# Nanobody replacements against a JetD C-terminal domain protein

The starting design is a 119-residue nanobody (VHH) that lays its CDR3 along a strand of the target, a Wadjet protein JetD C-terminal domain-containing protein from Actinomycetes. All structures and outcomes here are computed predictions, untested by experiment.

Target sequence: MKWLAHKDLVYWGDIDTHGFAILNSVRRSFGGARSMLMDRATLLAHEEQWVGEPNPTNEHLEALLPDEASLYTDLVEGVLGSSVRLEQERISYAAVLDATRQCR

Starting binder: QVQLAETGGGLVQPGGARTLSCAASESVSSFLAIGWYRQAPGKPRELVAEIVLGGGTDYGDSLKGRFTISRDNAANTVNLQMNNLAPEDTALYYCNANRLVGIFLYIYWGQGTQVTVSS

Here is the predicted structure of the unmutated complex.
Amino acid sequence: MKWLAHKDLVYWGDIDTHGFAILNSVRRSFGGARSMLMDRATLLAHEEQWVGEPNPTNEHLEALLPDEASLYTDLVEGVLGSSVRLEQERISYAAVLDATRQCR
Amino acid sequence: QVQLAETGGGLVQPGGARTLSCAASESVSSFLAIGWYRQAPGKPRELVAEIVLGGGTDYGDSLKGRFTISRDNAANTVNLQMNNLAPEDTALYYCNANRLVGIFLYIYWGQGTQVTVSS
């Protein structure tokens, strides 16, 4: 049982191809790493705040979970539009607090 | 490395009161949220109370009014006053804090302090 202070790591990056590439790298280094606010629902809820991602990547990301990989693939293939990006700073403080509670 | 240390647990009679204290190795006002969770045997861990950056507080369902969270910046502690305790409040109480640094949310847990409300 864990009775000492225990650290958990949750990644929260931009929803874009590079944001998922960083998540992939983090999870390869720390297999228990989670993401927050990088899901399809979050992206679609902020459509008016989408911007263009400069120099997107198309590299294969083998450490993404299925829902993460599905969204990454859609970003790479332009299913939701060319080079779609949602910056983390566009997400409200209230939404961030709610997401952190869900991580605990 | 953030460290959280809980004190104040123990055996309490039904209807009694108890104050839990969480001492942090860094400023208690620097966290995105800091507060208390509890876990009774066989149950999921649940929010008891927390203070968020900016001073707002939130409580688990049915606990507001009986439980009060406060921050003591001079002692660098976050305290939980528990009143009118009942057997269902028996649990391991954990201090929890989280901090957002750039693109990472760091979540810290204390060791927990046991509160037992018994006949």
């Amino acid at each position: 049982m864990k009775w000492l202070a225990h650290k958990d790591l949750v990644y929260w990056g931009d929803i874009d191809t590079h944001g998922f590439a960083i998540l992939n790298s983090v999870r390869r280094s720390f297999g228990g790493a989670r993401s927050m606010l990088m899901d399809r629902a979050t992206l679609l809820a902020h459509e008016e705040q989408w911007v263009g991602e400069p120099n997107p990547t198309n590299e294969h990301l083998e450490a993404l979970l299925p829902d993460e990989a599905s969204l990454y693939t859609d970003l790479v293939e332009g299913v939701l539009g060319s080079s779609v990006r949602l910056e983390q700073e566009r997400i409200s403080y209230a939404a961030v607090l709610d997401a952190t509670r869900q991580c605990r | 490395q953030v460290q959280l240390a809980e004190t104040g647990g123990g055996l309490v009679q039904p209807g009694g009161a108890r104050t839990l204290s969480c001492a942090a190795s860094e400023s208690v006002s620097s966290f995105l949220a800091i507060g208390w969770y509890r876990q009774a045997p066989g149950k999921p861990r649940e929010l008891v109370a927390e203070i968020v950056l900016g001073g707002g507080t939130d409580y688990g369902d049915s606990l507001k009014g009986r439980f009060t969270i406060s921050r003591d910046n001079a002692a660098n502690t976050v305290n939980l006053q528990m009143n009118n305790l009942a057997p269902e409040d028996t649990a391991l109480y954990y201090c929890n804090a989280n901090r957002l640094v750039g693109i990472f949310l760091y979540i810290y847990w204390g060791q927990g302090t046991q509160v037992t409300v018994s006949s």

Numbering runs sequentially along each chain, without an antibody scheme. Binder I103, L105 and I107 in CDR3, and W109 just beyond it, form backbone hydrogen bonds with target W12, V10, D8 and H6, respectively. Binder L32 in CDR1 and V52 in CDR2 lean on the helix bearing target L97. Binder E50 forms salt bridges with target R101 and R104, and binder D58 with target R101.

Each mutant is built on the template, meaning the best design so far, and compared with it. Replacements are always in the binder.

## 1. L53D+L105R+Y108Q

Binder L53 hydrogen-bonds through the backbone to target Y93, binder L105 rests against target V10, M36 and T100, and binder Y108 lies against target K7. Computed against the template, the mutant is strongly negative for binding.

It has no reliable placement on the target. Burying arginine in the largely nonpolar site around binder 105 is a plausible cause, though the other replacements may contribute.

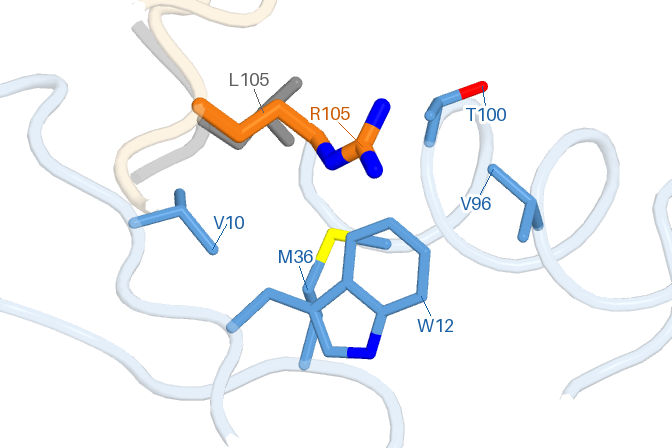
L105R near target V10, M36 and T100, with the old side chain gray, the new one orange and target residues blue. The close-ups each come from a single predicted structure, whose polar contacts are dashed; the text counts only contacts that most of the models share.

## 2. L100F+I103G

In CDR3, binder L100 touches target W12, while binder I103 touches target Y11 and pairs with the W12 backbone. With both replacements in place, the binder is predicted to match the template.

Phenylalanine additionally reaches target M36, V96 and T100, but binder L105 loses target M36. Glycine keeps the backbone bond and gives up target Y11. Gains and losses may cancel.

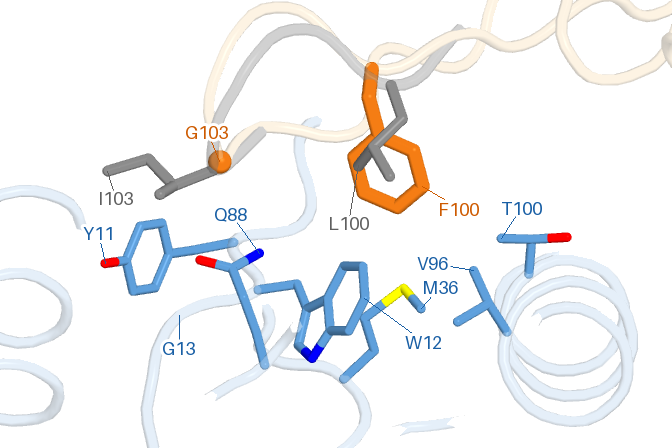
L100F+I103G near target Y11, W12, M36, V96 and T100.

## 3. L32I+L100K+F104Y

Binder L32 contacts target Y93, L97 and T100, binder L100 contacts target W12, and binder F104 contacts target L9, Y11 and V26. For this combination, predicted binding gets worse.

Tyrosine keeps the phenylalanine's partners, and lysine retains target W12 while hydrogen-bonding to target Q88. Isoleucine only grazes target Y93 and L97, so a looser fit against the helix may explain the loss.

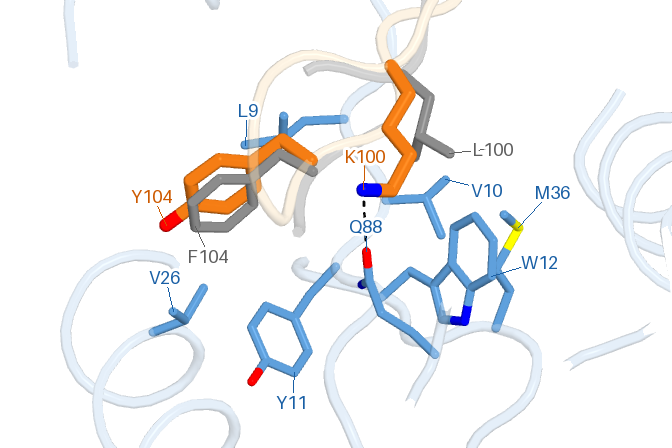
F104Y and L100K near target L9, Y11, W12, V26 and Q88.

## 4. L53Q+I103S

Binder L53 has its backbone bond to target Y93, and binder I103 sits by target Y11 and W12. After these replacements, the binder is expected to gain affinity over the template.

Glutamine only brushes target Y93. Serine preserves the isoleucine's contacts and adds hydrogen bonds to target Q88 and the W12 backbone. A small hydroxyl side chain seems suited to these polar partners, although its effect is not isolated. This mutant becomes the template.

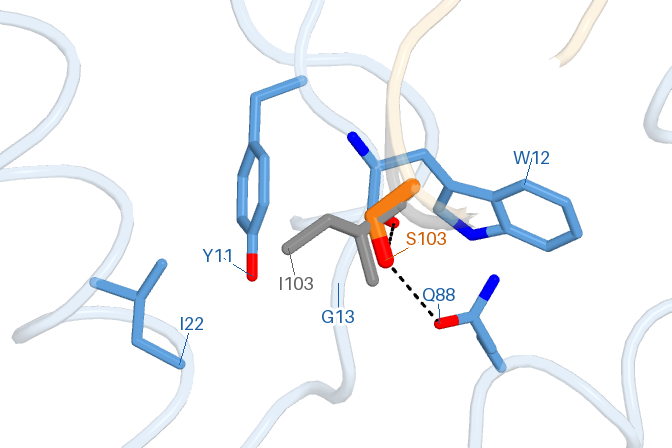
I103S near target Y11, W12 and Q88.

## 5. Q53W

Binder Q53 makes only glancing contact with target Y93. Applied to the template, Q53W is predicted to be neutral for binding.

Tryptophan settles against target Y93 and restores the backbone bond, which suggests that this contact adds little. The template keeps Q53.

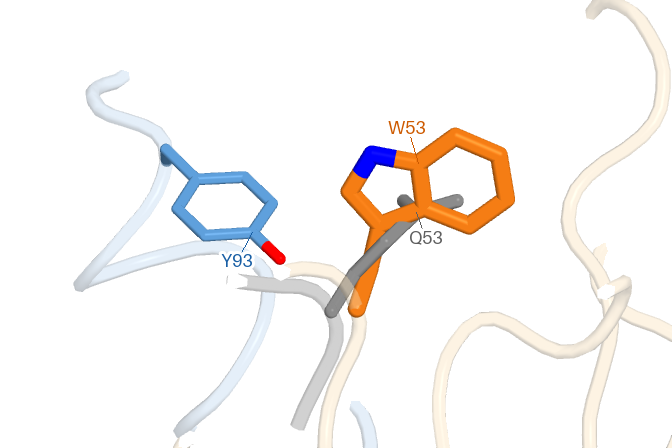
Q53W beside target Y93.

## 6. N98S+I107F

Binder N98, in CDR3, skims target T100 and R104. Binder I107 pairs with the target D8 backbone and touches target D8, C103 and R104. The computed comparison with the template is negative for binding.

Serine hydrogen-bonds to target R104. Phenylalanine keeps target C103 and R104 but loses D8, backbone bond included. The bulky ring may push the paired strands apart.

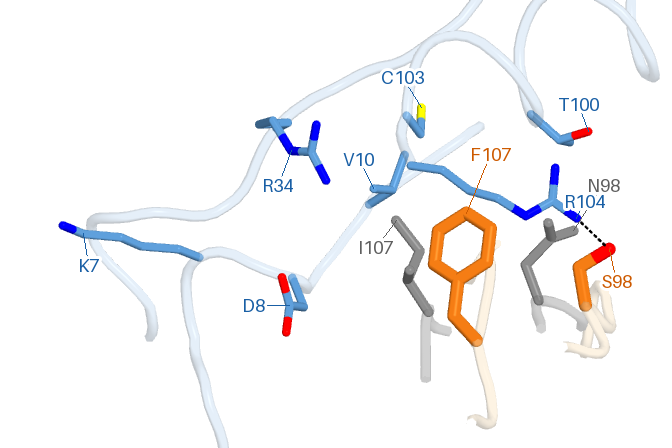
I107F and N98S near target D8, T100, C103 and R104.

## 7. G56I

Binder G56, in CDR2, has no persistent contact with the target. With G56I in place, the modelled binder performs on a par with the template.

Isoleucine finds no lasting partner either, probably because it lies too far away. Framework L47 of the binder picks up target R101 without evident benefit.

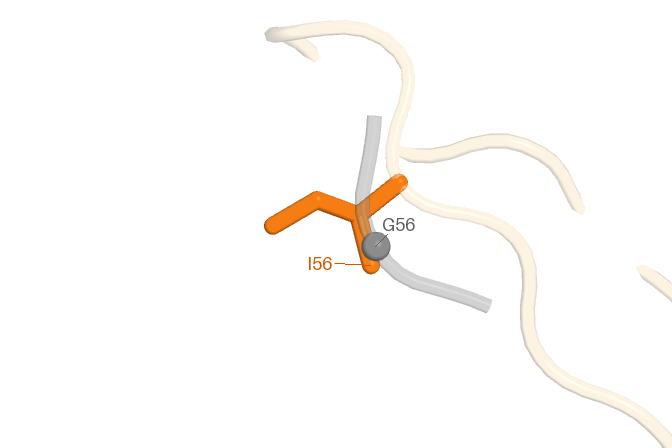
G56I, with no target residue close enough to draw.

## 8. N98E+F104R+I107E

Binder N98 lies lightly by target T100 and R104, binder F104 covers target L9, Y11 and V26, and binder I107 meets target D8, C103 and R104. When these three change together, predicted binding gets much worse.

No dependable complex emerges. Glutamate at binder 107 could repel target D8, but with three new charges the cause remains unresolved.

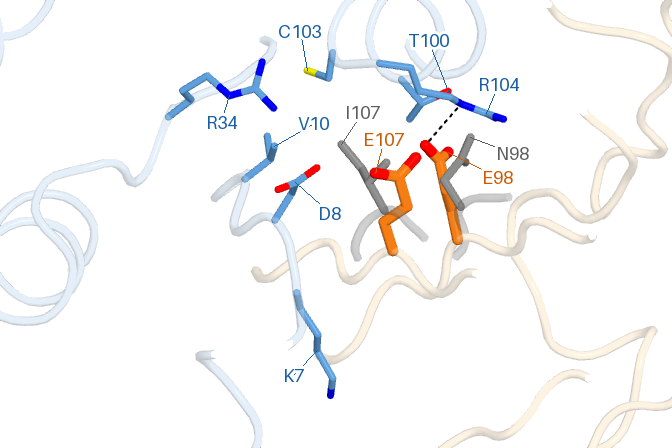
I107E and N98E near target D8, T100, C103 and R104.

## 9. Q53W+F104M+I107H

Binder Q53 grazes target Y93, while binder F104 and I107 lie along the target strand at L9 and Y11, and at D8, respectively. After these replacements, the binder is expected to lose much of the template's affinity.

Its position on the target is uncertain. Q53W alone is neutral, so suspicion falls on the CDR3 pair. Histidine, like phenylalanine, may be an awkward ring to fit at binder 107.

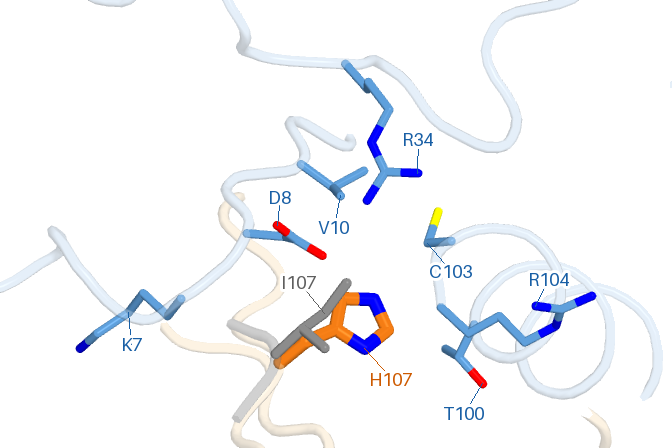
I107H near target D8, C103 and R104.

## 10. S103M+Y106K+I107K

Binder S103 hydrogen-bonds to target W12 and Q88, binder Y106 rests on target L9, and binder I107 pairs with target D8. This set is predicted to be detrimental to binding.

Methionine loses the serine's extra hydrogen bonds. Binder K106 sits near the like charge of target K7. Binder K107 gains a salt bridge to target D8 and a hydrogen bond to the target C103 backbone, but loses the strand pairing and approaches target R34. Binder N96 also loses its bond to target R104. Repulsion and lost bonds probably outweigh the gains.

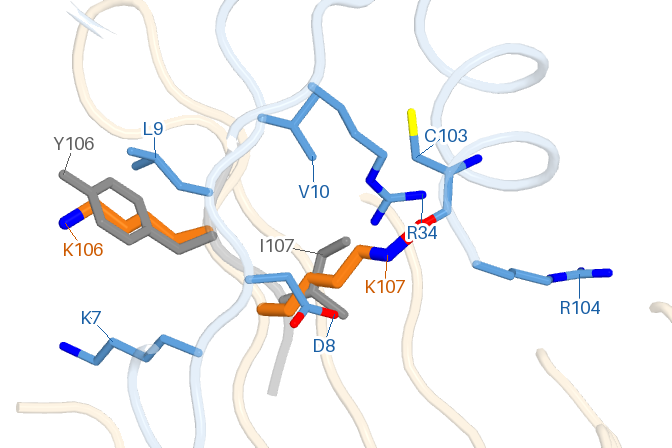
I107K and Y106K near target K7, D8, L9, R34 and C103.

## 11. V52A+N98I+F104R

Binder V52 touches target L97, binder N98 brushes target T100 and R104, and binder F104 spans target L9, Y11 and V26. Computed against the template, the mutant is positive for binding.

Alanine loses target L97, and arginine retains only target L9. Isoleucine now sits firmly against target T100 and R104, plausibly using the arginine's nonpolar stem. The binder's N-terminus also engages: binder Q1 and Q3 touch target L4 and W3, and binder V2 pairs with the target A5 backbone.

These additions may outweigh the losses, which include binder Y37's hydrogen bond to target R104. No single replacement can be credited, but F104R is evidently not enough to explain mutant 8. All three enter the template.

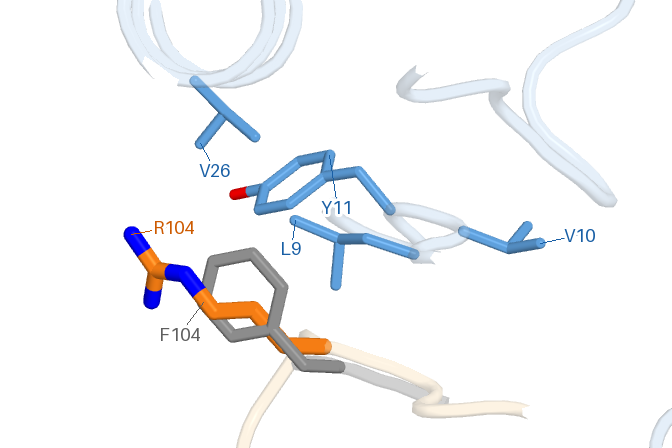
F104R near target L9, Y11 and V26.

## 12. Q53L

Binder Q53 now has no lasting target contact. With the original leucine back, the binder is predicted to equal the template.

Leucine makes no stable contact either. This indifference supports I103S as the likelier source of the gain in mutant 4. Q53 stays.

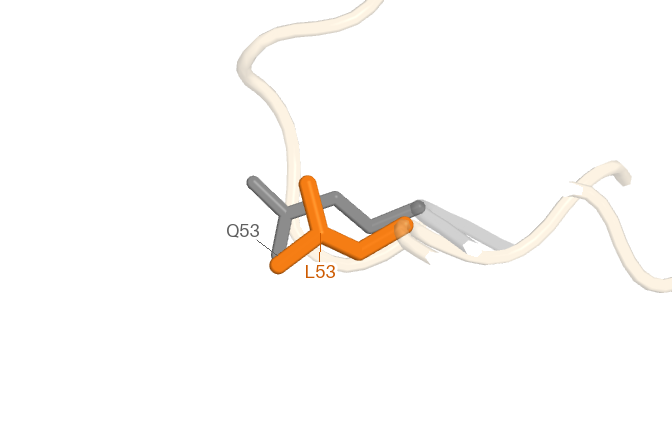
Q53L, with no target residue near enough to show.

## 13. A52V

Binder A52 makes no consistent contact with the target. On returning to valine, predicted binding gets better.

Valine has no consistent contact either, so the contacts do not explain the gain. The result suggests that mutant 11 improves despite V52A. Valine is carried forward.

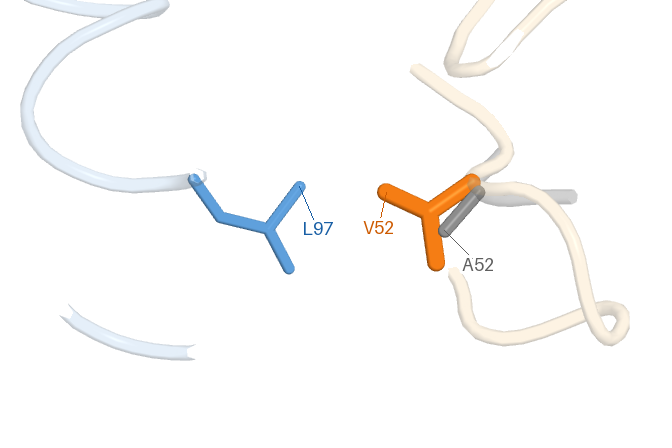
A52V near target L97.

## 14. I98G+L105I+Y106K

Binder I98 contacts target T100 and R104, binder L105 sits among target V10, M36 and T100, and binder Y106 lies over target K7 and L9. After these replacements, the expected affinity falls far below the template's.

The binder has no well-defined docking position. Glycine removes a packing side chain, isoleucine reshapes another, and lysine could repel target K7. Any of these may contribute.

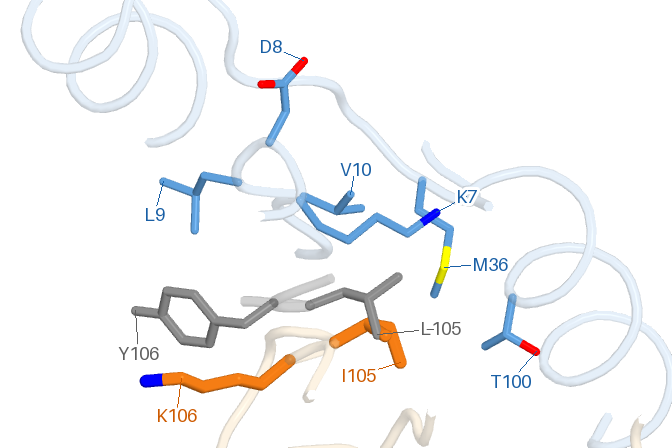
L105I and Y106K near target K7, L9, V10, M36 and T100.

## 15. Y108L

Binder Y108 lies against target A5 and K7. Applied alone, Y108L is predicted to be strongly detrimental to binding.

Leucine holds neither contact, and a new one between binder V52 and target L97 does not compensate. The long, flat tyrosine probably covers the lysine's stem and the neighbouring alanine in a way that leucine cannot.

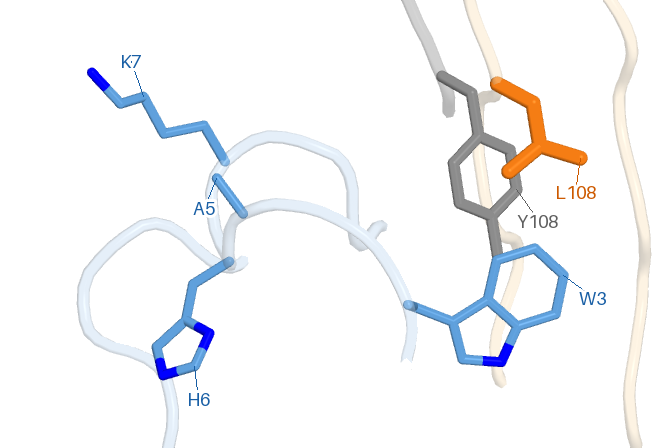
Y108L near target A5 and K7.

## 16. L100V+I107L+Y108H

Binder L100 touches target W12, binder I107 pairs with target D8 and touches target C103 and R104, and binder Y108 covers target A5 and K7. The computed result against the template is negative for binding.

Leucine at binder 107 preserves the pairing and contacts. Valine and histidine both lose hold of the target, and binder L105 loses target T100. The shorter side chains likely fall short of their partners; histidine's ring does not stand in for tyrosine's.

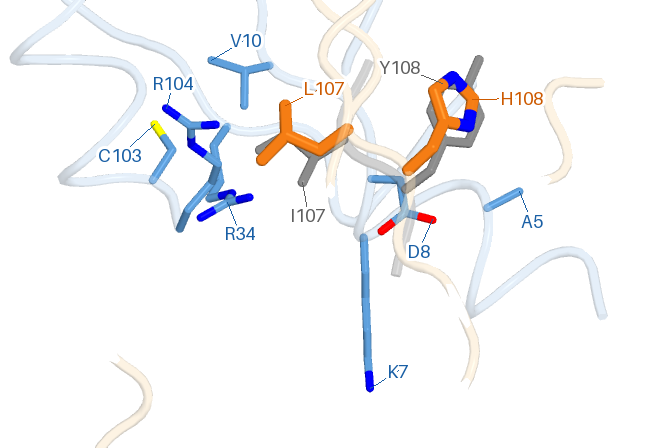
I107L and Y108H near target A5, K7, D8, C103 and R104.

## 17. L32F+L105I+Y108K

Binder L32 meets target Y93 and L97, binder L105 meets target V10, M36 and T100, and binder Y108 meets target A5 and K7. With all three replaced, the binder is predicted to underperform the template by a wide margin.

Phenylalanine adds target V96 and isoleucine keeps the leucine's partners, although binder I98 loses target T100 and binder I107 loses target C103. Lysine finds no stable contact and could be repelled by target K7. Given Y108L, losing the tyrosine is the leading suspect.

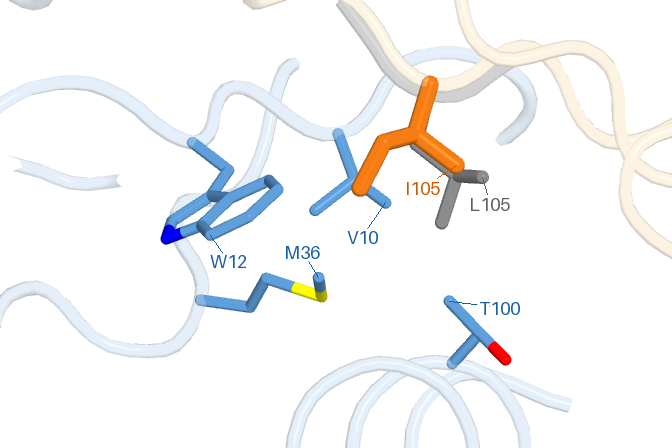
L105I near target V10, M36 and T100.

## The final design

The best design is mutant 13, which differs from the start by L53Q+N98I+I103S+F104R. It is predicted to bind far better than the start, with a confidently modelled interface.

Final binder: QVQLAETGGGLVQPGGARTLSCAASESVSSFLAIGWYRQAPGKPRELVAEIVQGGGTDYGDSLKGRFTISRDNAANTVNLQMNNLAPEDTALYYCNAIRLVGSRLYIYWGQGTQVTVSS

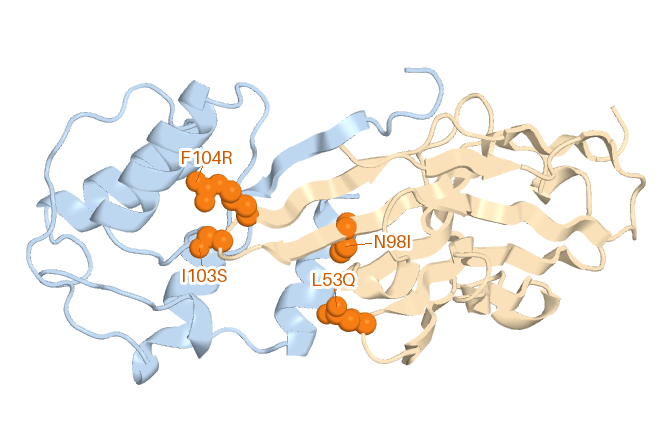
The final complex, with the target pale blue, the binder pale orange and side chains that differ from the start as orange spheres.

## What the target wants

The predictions favor a CDR3 that pairs with the target backbone from H6 to W12, through binder 103, 105, 107 and 109, joined by the binder's N-terminus along target W3 to A5. The clearest side-chain preference is tyrosine at binder 108, over target A5 and K7.

Other preferences are inferred from combined replacements. They favor aliphatic side chains at binder 105 and 107, leucine or a similarly long residue at 100 against target W12, and tyrosine at 106. Serine at binder 103 supplies hydrogen bonds near target Q88, and isoleucine at 98 covers target T100 and R104. Binder 104 can accommodate arginine in the final design.

On the helical side, the favored design keeps binder L32 against target Y93 and L97, along with binder V52. Binder E50 and D58, never varied, complement the target's arginines. Binder 53 accepts glutamine, leucine or tryptophan, and G56I makes little difference.

The predictions argue against replacing binder Y108, placing lysine beside target K7, putting a charge at binder 105, or putting a ring or charge at binder 107.